The target is a bacterial DUF86 domain-containing protein: MKKIPINQEVIFSRMREIEKNIDKLTIFKGISLENFKKGENYAIGEHYLRRALEAVFDIGTHIGSRFPGERLSTYKDVALFLGKEGIVPQNFAKEKLLKMAGYRNRLVHFYAEVSVNELYEIIQNRLEDFTEFLQYLKLFLTDKDVGY

The starting binder is a nanobody, numbered sequentially along its chain: DVQLVESGGGLVQPGGSLRLSCAASGFAFSRYTMGWFRQAPGKEREFIGAIFAPGNITYYAISERGRFTISRDNSKNTLYLQMNSLRPEDTAVYYCAAIHLLRVFMTLESDVDYWGQGTLVTVSS

The two are predicted to dock like this:
Amino acid sequence: MKKIPINQEVIFSRMREIEKNIDKLTIFKGISLENFKKGENYAIGEHYLRRALEAVFDIGTHIGSRFPGERLSTYKDVALFLGKEGIVPQNFAKEKLLKMAGYRNRLVHFYAEVSVNELYEIIQNRLEDFTEFLQYLKLFLTDKDVGY
Amino acid sequence: DVQLVESGGGLVQPGGSLRLSCAASGFAFSRYTMGWFRQAPGKEREFIGAIFAPGNITYYAISERGRFTISRDNSKNTLYLQMNSLRPEDTAVYYCAAIHLLRVFMTLESDVDYWGQGTLVTVSS
């Protein structure tokens, strides 16, 4: 697949932003659900998760805009496009990016469409999905075919 | 205490091959992305490549593609660098590096959580 002109530095900047937001969420790893329900933990967790999800799909939309003829009107379309074009593996797109698209849609409609229990589950078990996405993007953007 | 100890350095002739090892202790090895840097005399430390935790996906600096292979053995807490078709310009101190699995950038010295002490590779007739 031929690459079209993409401003790699802008995308790397957004990727570092995802990394920072995910790092902020790690303060909640390993605490109990009961402790997570206290204080402002939900609001803090939701804020950083929302920003990380926004950046994932902003990157995907930016990449898609550089492909002639692509019509990406939903976050689901962006997720499937990234898999179709081999930017991420298709199974990662279908199993993990589509879930992220679902969370992103729910956050756009109303705050609190992601329950406290569900946010806790994402923080405990799904932060590595974001890291995996970043790994695939880094490979895509930097011409990394060295025999794997 | 975290330790990264490189070994396998030495003198090798141009066109030769060398395999470096990095033995890790003091942290959960499979939870860290591991990588190699090198520093030639009078130069800045430069990134060679990395292998992401915990899997086998590798990433290389463009300049090193095709001659070097990074691998890891999580059961032995050991990182490897296979270097082939060595040239005099590969002469450098080679360093093992580690970052936590939730991070992906390892191209700057400031990105790295833990460093080894280095092993010298000399490529000369």

All structures and binding effects described here are computed predictions, and none was measured in an experiment.

## Mutant 1: positions 101 and 111

Two replacements fall in the binder's CDR3 loop: leucine 101 to isoleucine and aspartate 111 to glycine. Leu101 rests against target Glu128, and Asp111 forms a salt bridge with target Arg16. Given both replacements, the binder will likely bind far worse than the starting design, which remains the current lead. The mutant cannot be placed reliably on the target. Glycine cannot form the salt bridge, but either replacement could contribute.

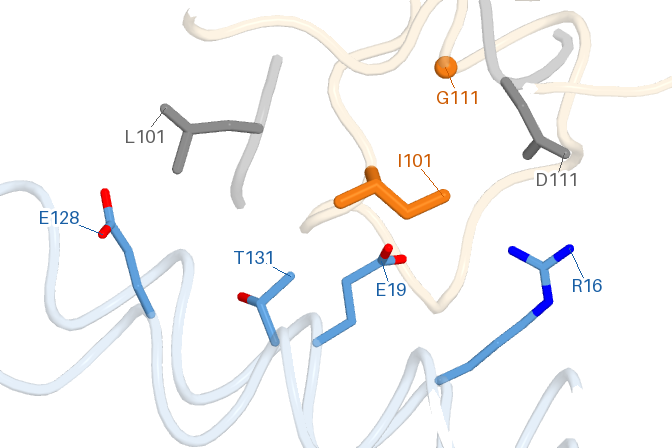
Leucine 101 to isoleucine and aspartate 111 to glycine, overlaid on the lead's pose, with old side chains gray, new ones orange, and target Arg16, Glu19, Glu128 and Thr131 blue. In every panel, a dashed line is a polar contact in that particular model; the description keeps to bonds found in a majority of the models.

## Mutant 2: positions 57 and 102

This mutant changes isoleucine 57 to phenylalanine in CDR2 and leucine 102 to lysine in CDR3. Ile57 grazes target Tyr136 and Leu139, while Leu102 lies against target Leu127 and Glu128 and makes a backbone hydrogen bond to Thr131. Predicted binding trails far behind that of the current lead. No dependable pose emerges, though a charge at the partly nonpolar site of Leu102 is a plausible liability.

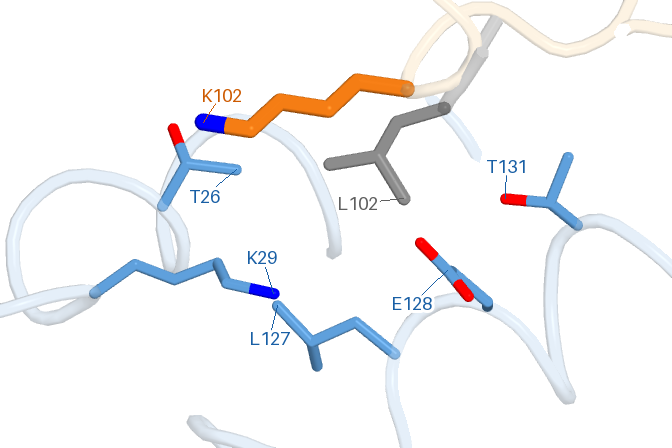
Leucine 102 to lysine, overlaid on the lead's pose, near target Leu127, Glu128 and Thr131.

## Mutant 3: position 108

Changing leucine 108 to arginine alters a CDR3 residue that only brushes target Arg16. The binder is now expected to bind about as before, and the replacement is set aside. Arg108 brings a positive charge near the target's arginine, apparently at little cost, perhaps because both flexible side chains can reach water.

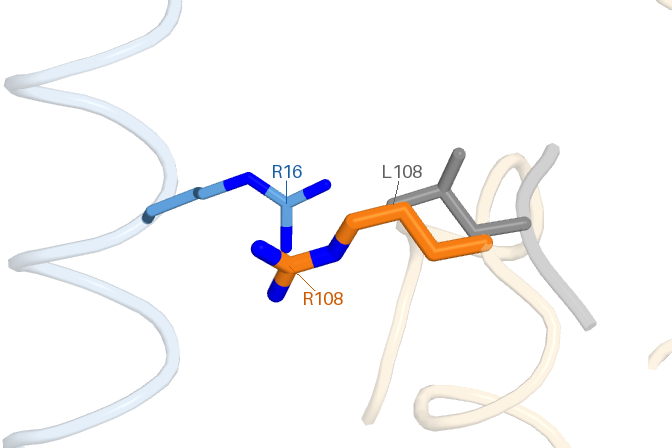
Leucine 108 to arginine beside target Arg16.

## Mutant 4: position 52

In CDR2, changing phenylalanine 52 to leucine removes a ring that lies against target Gln135. Carrying this replacement, the binder is predicted to form a weaker interaction than the current lead does. Its new contacts are uncertain, but a flat aromatic face probably covers the glutamine better than a smaller, branched side chain.

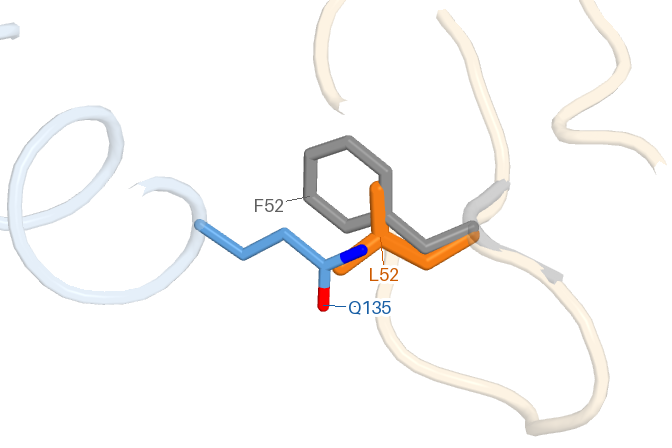
Phenylalanine 52 to leucine, overlaid on the lead's pose, beside target Gln135.

## Mutant 5: position 101

Changing leucine 101 to glycine deletes the side chain that meets target Glu128. The computed effect, relative to the current lead, is to reduce binding. The mutant settles into no convincing pose. Glycine offers less contact surface and may also loosen the loop.

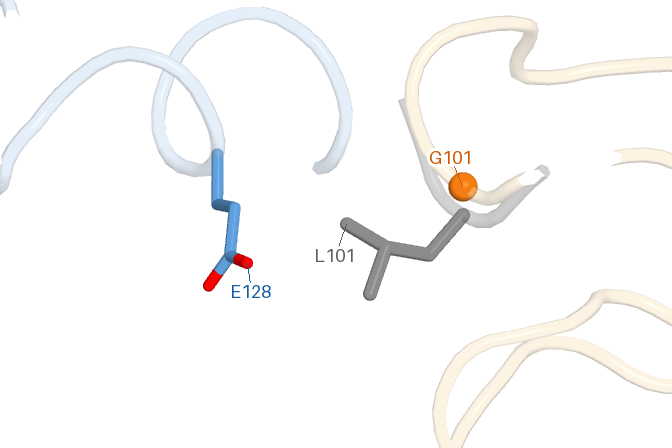
Leucine 101 to glycine, overlaid on the lead's pose, beside target Glu128.

## Mutant 6: positions 101 and 105

Here leucine 101 to serine accompanies phenylalanine 105 to leucine. Leu101 contacts target Glu128, and Phe105 spans target Phe12, Met15, Arg16 and Glu19. With this pair, the binder will likely bind far worse than the current lead. Its placement is unresolved. Both side chains shrink, so lost packing is a reasonable explanation, although their shares cannot be separated.

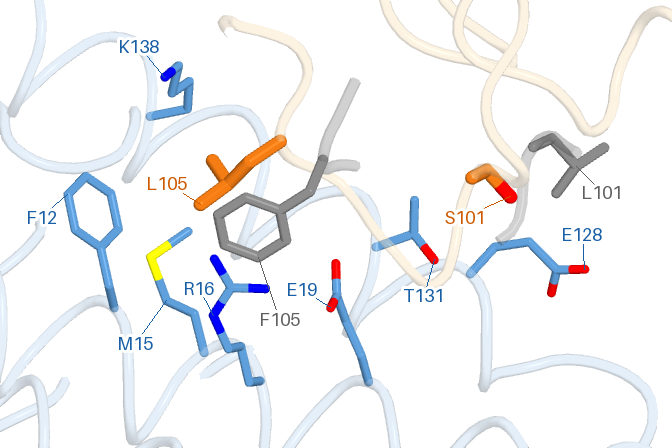
Phenylalanine 105 to leucine and leucine 101 to serine, with target Phe12, Met15, Arg16, Glu19 and Glu128.

## Mutant 7: positions 58 and 111

The replacements are threonine 58 to proline, in CDR2, and aspartate 111 to tyrosine. Thr58 skims target Leu139, and Asp111 pairs with target Arg16. Modelled binding falls short of the current lead's, with no trustworthy pose to inspect. Tyrosine lacks the negative charge and proline restricts the backbone, so either might be responsible.

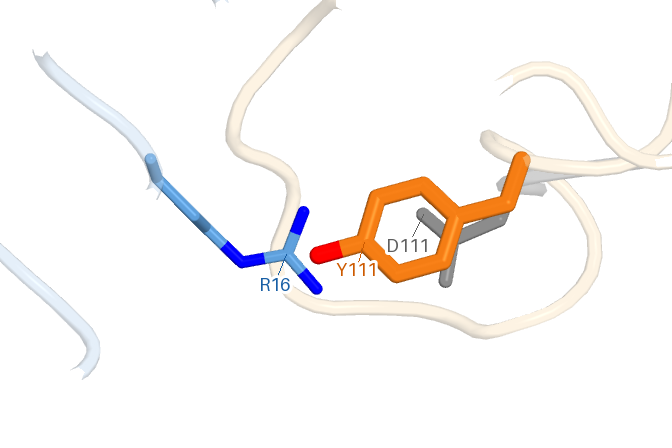
Aspartate 111 to tyrosine, overlaid on the lead's pose, beside target Arg16.

## Mutant 8: position 104

Changing valine 104 to leucine lengthens a CDR3 residue that sits against target Leu134 and makes a backbone hydrogen bond to target Glu19. The binder is now predicted to bind far less readily than the current lead. New contacts cannot be assigned, but such sensitivity to one extra carbon suggests a tight space shaped for valine.

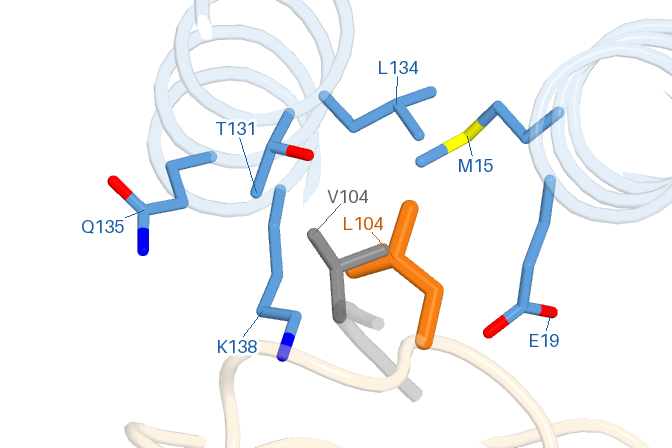
Valine 104 to leucine among target Met15, Glu19, Thr131, Leu134, Gln135 and Lys138.

## Mutant 9: position 54

This mutant changes proline 54 to isoleucine, at a CDR2 position with no lasting target contact. Carrying it, the binder forms a far stronger predicted interaction, and the mutant becomes the current lead.

Ile54 nestles against target Glu128, Thr131 and Glu132 and makes a backbone hydrogen bond to Gln135. Binder Leu102 also gains contact with target Ile22. Isoleucine probably covers the carbon-rich portions of these polar helix residues, while removing proline frees a backbone amide and may let the loop fit more closely.

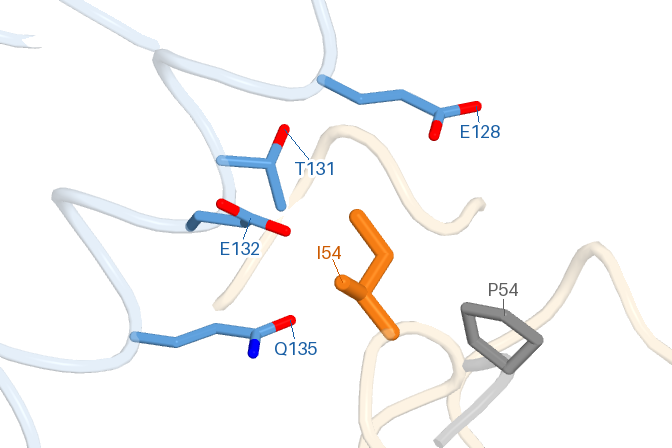
Proline 54 to isoleucine with target Glu128, Thr131, Glu132 and Gln135.

## Mutant 10: position 108

Leucine 108 to arginine returns, now alongside Ile54, with the leucine still at the fringe of target Arg16. Relative to the current lead, it does essentially nothing to predicted binding and is not adopted. Arg108 again sits near a like charge, which suggests a tolerant position.

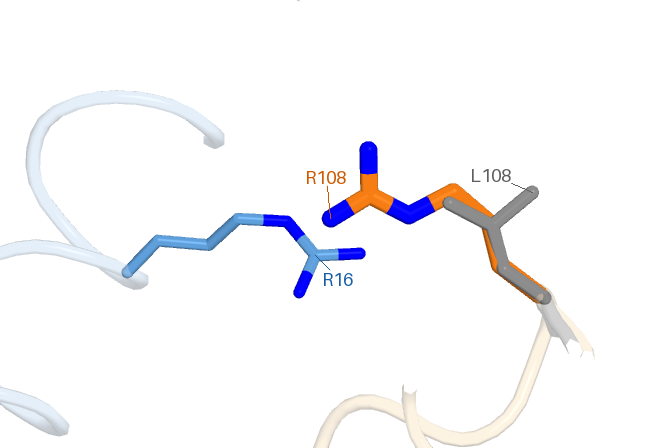
Leucine 108 to arginine next to target Arg16.

## Mutant 11: positions 102 and 108

Leucine 102 to isoleucine is paired with leucine 108 to asparagine. Leu102 engages target Ile22, Leu127, Glu128 and Thr131, whereas Leu108 hardly reaches target Arg16. Given both, the binder will likely bind far worse than the current lead.

Ile102 loses the backbone hydrogen bond and only grazes target Glu19, Asp23, Thr26 and Thr131, while Asn108 stays marginal. This points to a poor fit for isoleucine, which branches closer to the backbone, although neither replacement is tested alone.

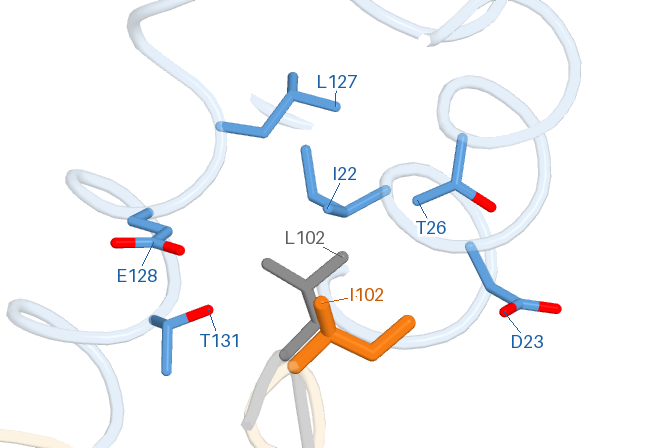
Leucine 102 to isoleucine among target Ile22, Asp23, Thr26, Leu127, Glu128 and Thr131.

## Mutant 12: position 55

Changing glycine 55 to threonine adds a side chain where CDR2 has no consistent target contact. Predicted binding trails that of the current lead.

Thr55 hydrogen-bonds to target Gln135 and lies against it and Tyr136, and binder Phe52 and Ile57 gain contacts too. However, the backbone hydrogen bonds from Ile54 to target Gln135 and from Leu102 to target Thr131 disappear. The new interactions seem to displace more valuable ones.

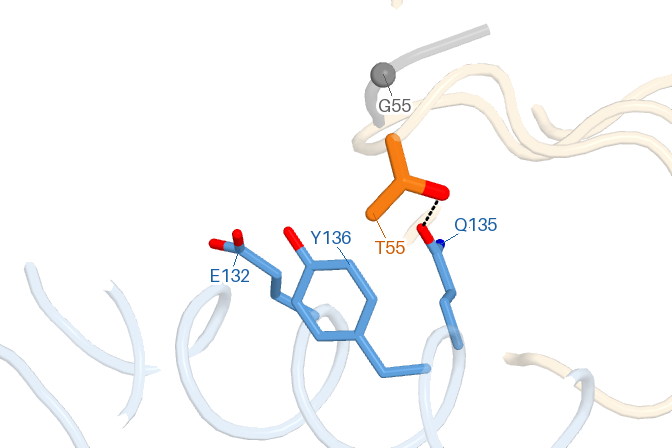
Glycine 55 to threonine with target Glu132, Gln135 and Tyr136.

## Mutant 13: positions 107 and 108

Two CDR3 neighbors change: threonine 107 to aspartate and leucine 108 to arginine. Thr107 has no regular partner, and Leu108 lightly touches target Arg16. The binder is now expected to bind more readily, and both replacements join Ile54 in the current lead.

Asp107 forms a salt bridge with target Lys138, while Arg108 sits near target Arg16. Since Arg108 alone makes no clear difference, the new charge pair probably supplies the gain.

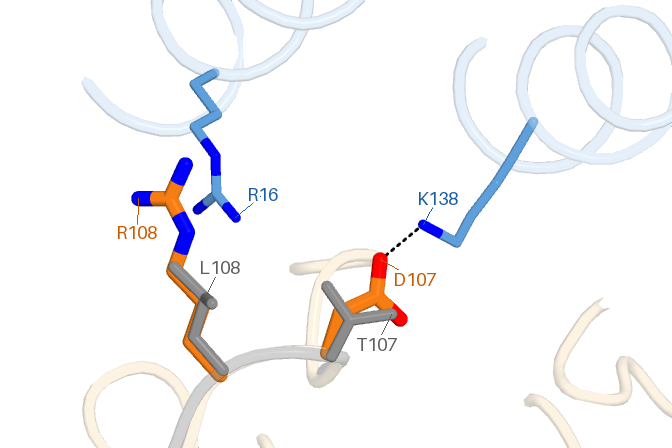
Threonine 107 to aspartate and leucine 108 to arginine, with target Arg16 and Lys138.

## Mutant 14: position 111

Aspartate 111 to tyrosine now appears alone, replacing the salt-bridge partner of target Arg16. Carrying it, the binder forms a far weaker modelled interaction than the current lead. Tyr111 scarcely reaches that arginine, binder Arg108 is no longer near it, and Asp107 loses its bridge to target Lys138. Asp111 may therefore position this whole stretch of the loop.

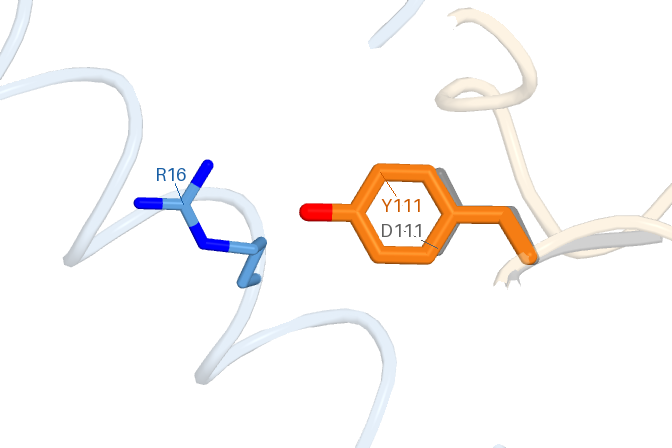
Aspartate 111 to tyrosine beside target Arg16.

## Mutant 15: position 58

Threonine 58 to proline is also tried alone, at a residue in faint contact with target Leu139. Its computed effect on binding is essentially nil, so the current lead stays. Pro58 has no stable target contact, binder Phe52 gains target Leu139, and binder Tyr59 loses target Thr142. These shifts may cancel, and the tolerance suggests that Tyr111 is the main problem in mutant 7.

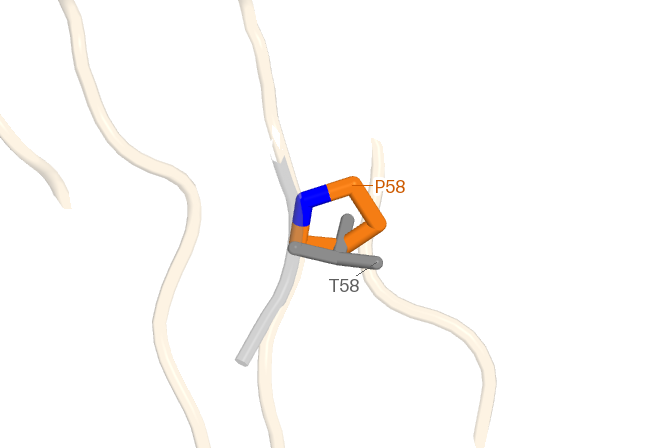
Threonine 58 to proline, with no target residue near enough to draw.

## Mutant 16: positions 55 and 57

Glycine 55 to threonine is combined with isoleucine 57 to alanine. Gly55 lacks a firm contact, and Ile57 now rests on target Leu139. Given this pair, the binder will likely bind much like the current lead, which is retained.

Thr55 again bonds to target Gln135 as Ile54 loses its own bond there. Ala57 still reaches target Leu139, and binder Phe52 and Phe105 gain contacts. Alanine may make room for threonine, but the lead has also changed since mutant 12, so the cause is uncertain.

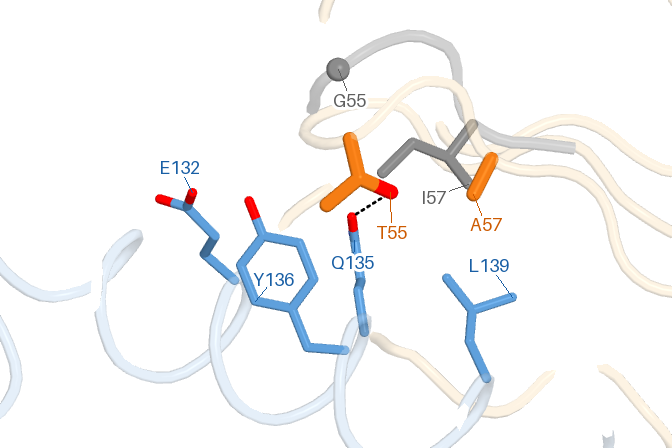
Glycine 55 to threonine and isoleucine 57 to alanine, with target Glu132, Gln135, Tyr136 and Leu139.

## Mutant 17: positions 57 and 102

This mutant changes isoleucine 57 to glutamate and leucine 102 to isoleucine. Ile57 touches target Leu139, and Leu102 meets target Ile22, Leu127, Glu128 and Thr131. Predicted binding falls below that of the current lead.

Glu57 keeps the Leu139 contact, and Ile102 retains its hydrogen bond but loses target Glu128. Binder Tyr59 loses target Leu139 and Thr142. A charge beside a nonpolar residue and altered packing at position 102 could both contribute.

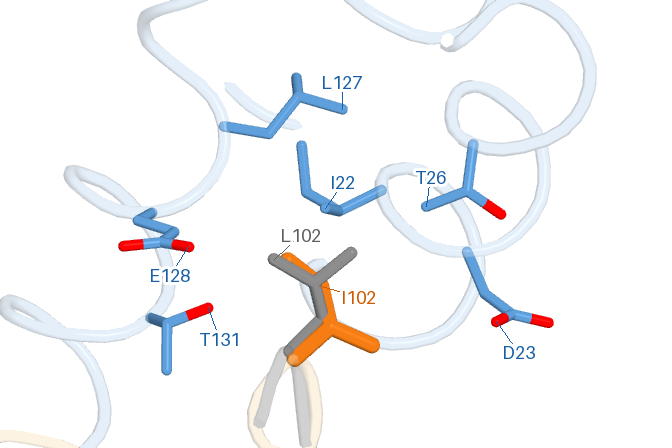
Leucine 102 to isoleucine with target Ile22, Leu127, Glu128 and Thr131.

## Mutant 18: positions 55 and 111

Glycine 55 to threonine comes with aspartate 111 to tyrosine. Gly55 has no settled partner, while Asp111 bridges to target Arg16. The binder is now predicted to bind far less readily than the current lead. Thr55 again takes over bonding to target Gln135 from Ile54, and Tyr111 makes no lasting contact. Mutant 14 suggests that losing Asp111 is enough to explain the drop.

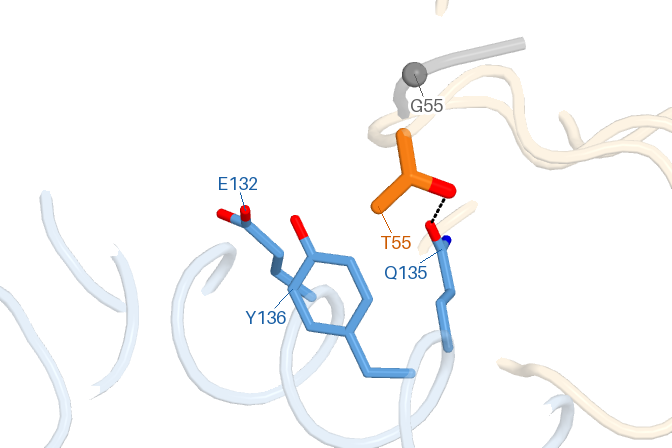
Glycine 55 to threonine near target Glu132, Gln135 and Tyr136.

## What this target wants

The best design is mutant 13, carrying Ile54, Asp107 and Arg108: DVQLVESGGGLVQPGGSLRLSCAASGFAFSRYTMGWFRQAPGKEREFIGAIFAIGNITYYAISERGRFTISRDNSKNTLYLQMNSLRPEDTAVYYCAAIHLLRVFMDRESDVDYWGQGTLVTVSS

It is predicted to bind far better than the starting design, with moderate confidence in the modelled interface.

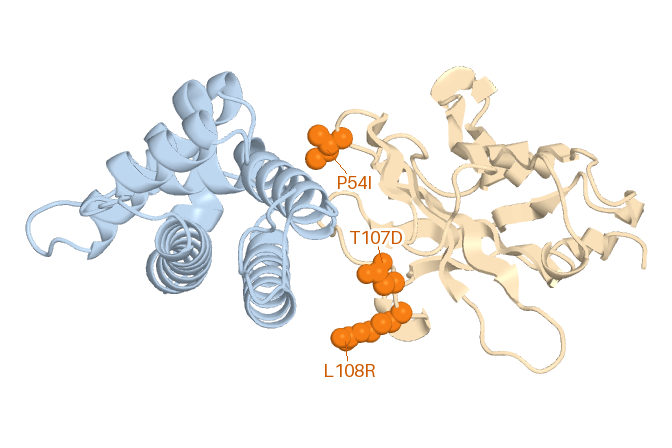
The final complex, with the target pale blue, the binder pale orange, and side chains that differ from the start as orange spheres.

The predictions favor closely fitted nonpolar side chains against the target's helices. In CDR3, these are Leu101 on target Glu128, Leu102 on target Ile22 and Leu127, compact Val104 on target Leu134, and aromatic Phe105 by target Phe12 and Met15. The evidence for positions 102 and 105 comes only from paired replacements. In CDR2, they favor a ring at position 52 against target Gln135 and, especially, isoleucine at 54.

They also favor acidic binder residues opposite the target's positive charges: Asp111 for Arg16 and probably Asp107 for Lys138. Binder positions 58 and 108 appear more tolerant.

The predictions argue against removing the charge at 111, enlarging Val104, trimming Phe52 or Leu101, or reshaping Leu102. Threonine at 55 brings no predicted gain despite its added contacts, so a new hydrogen bond should be weighed against those it displaces.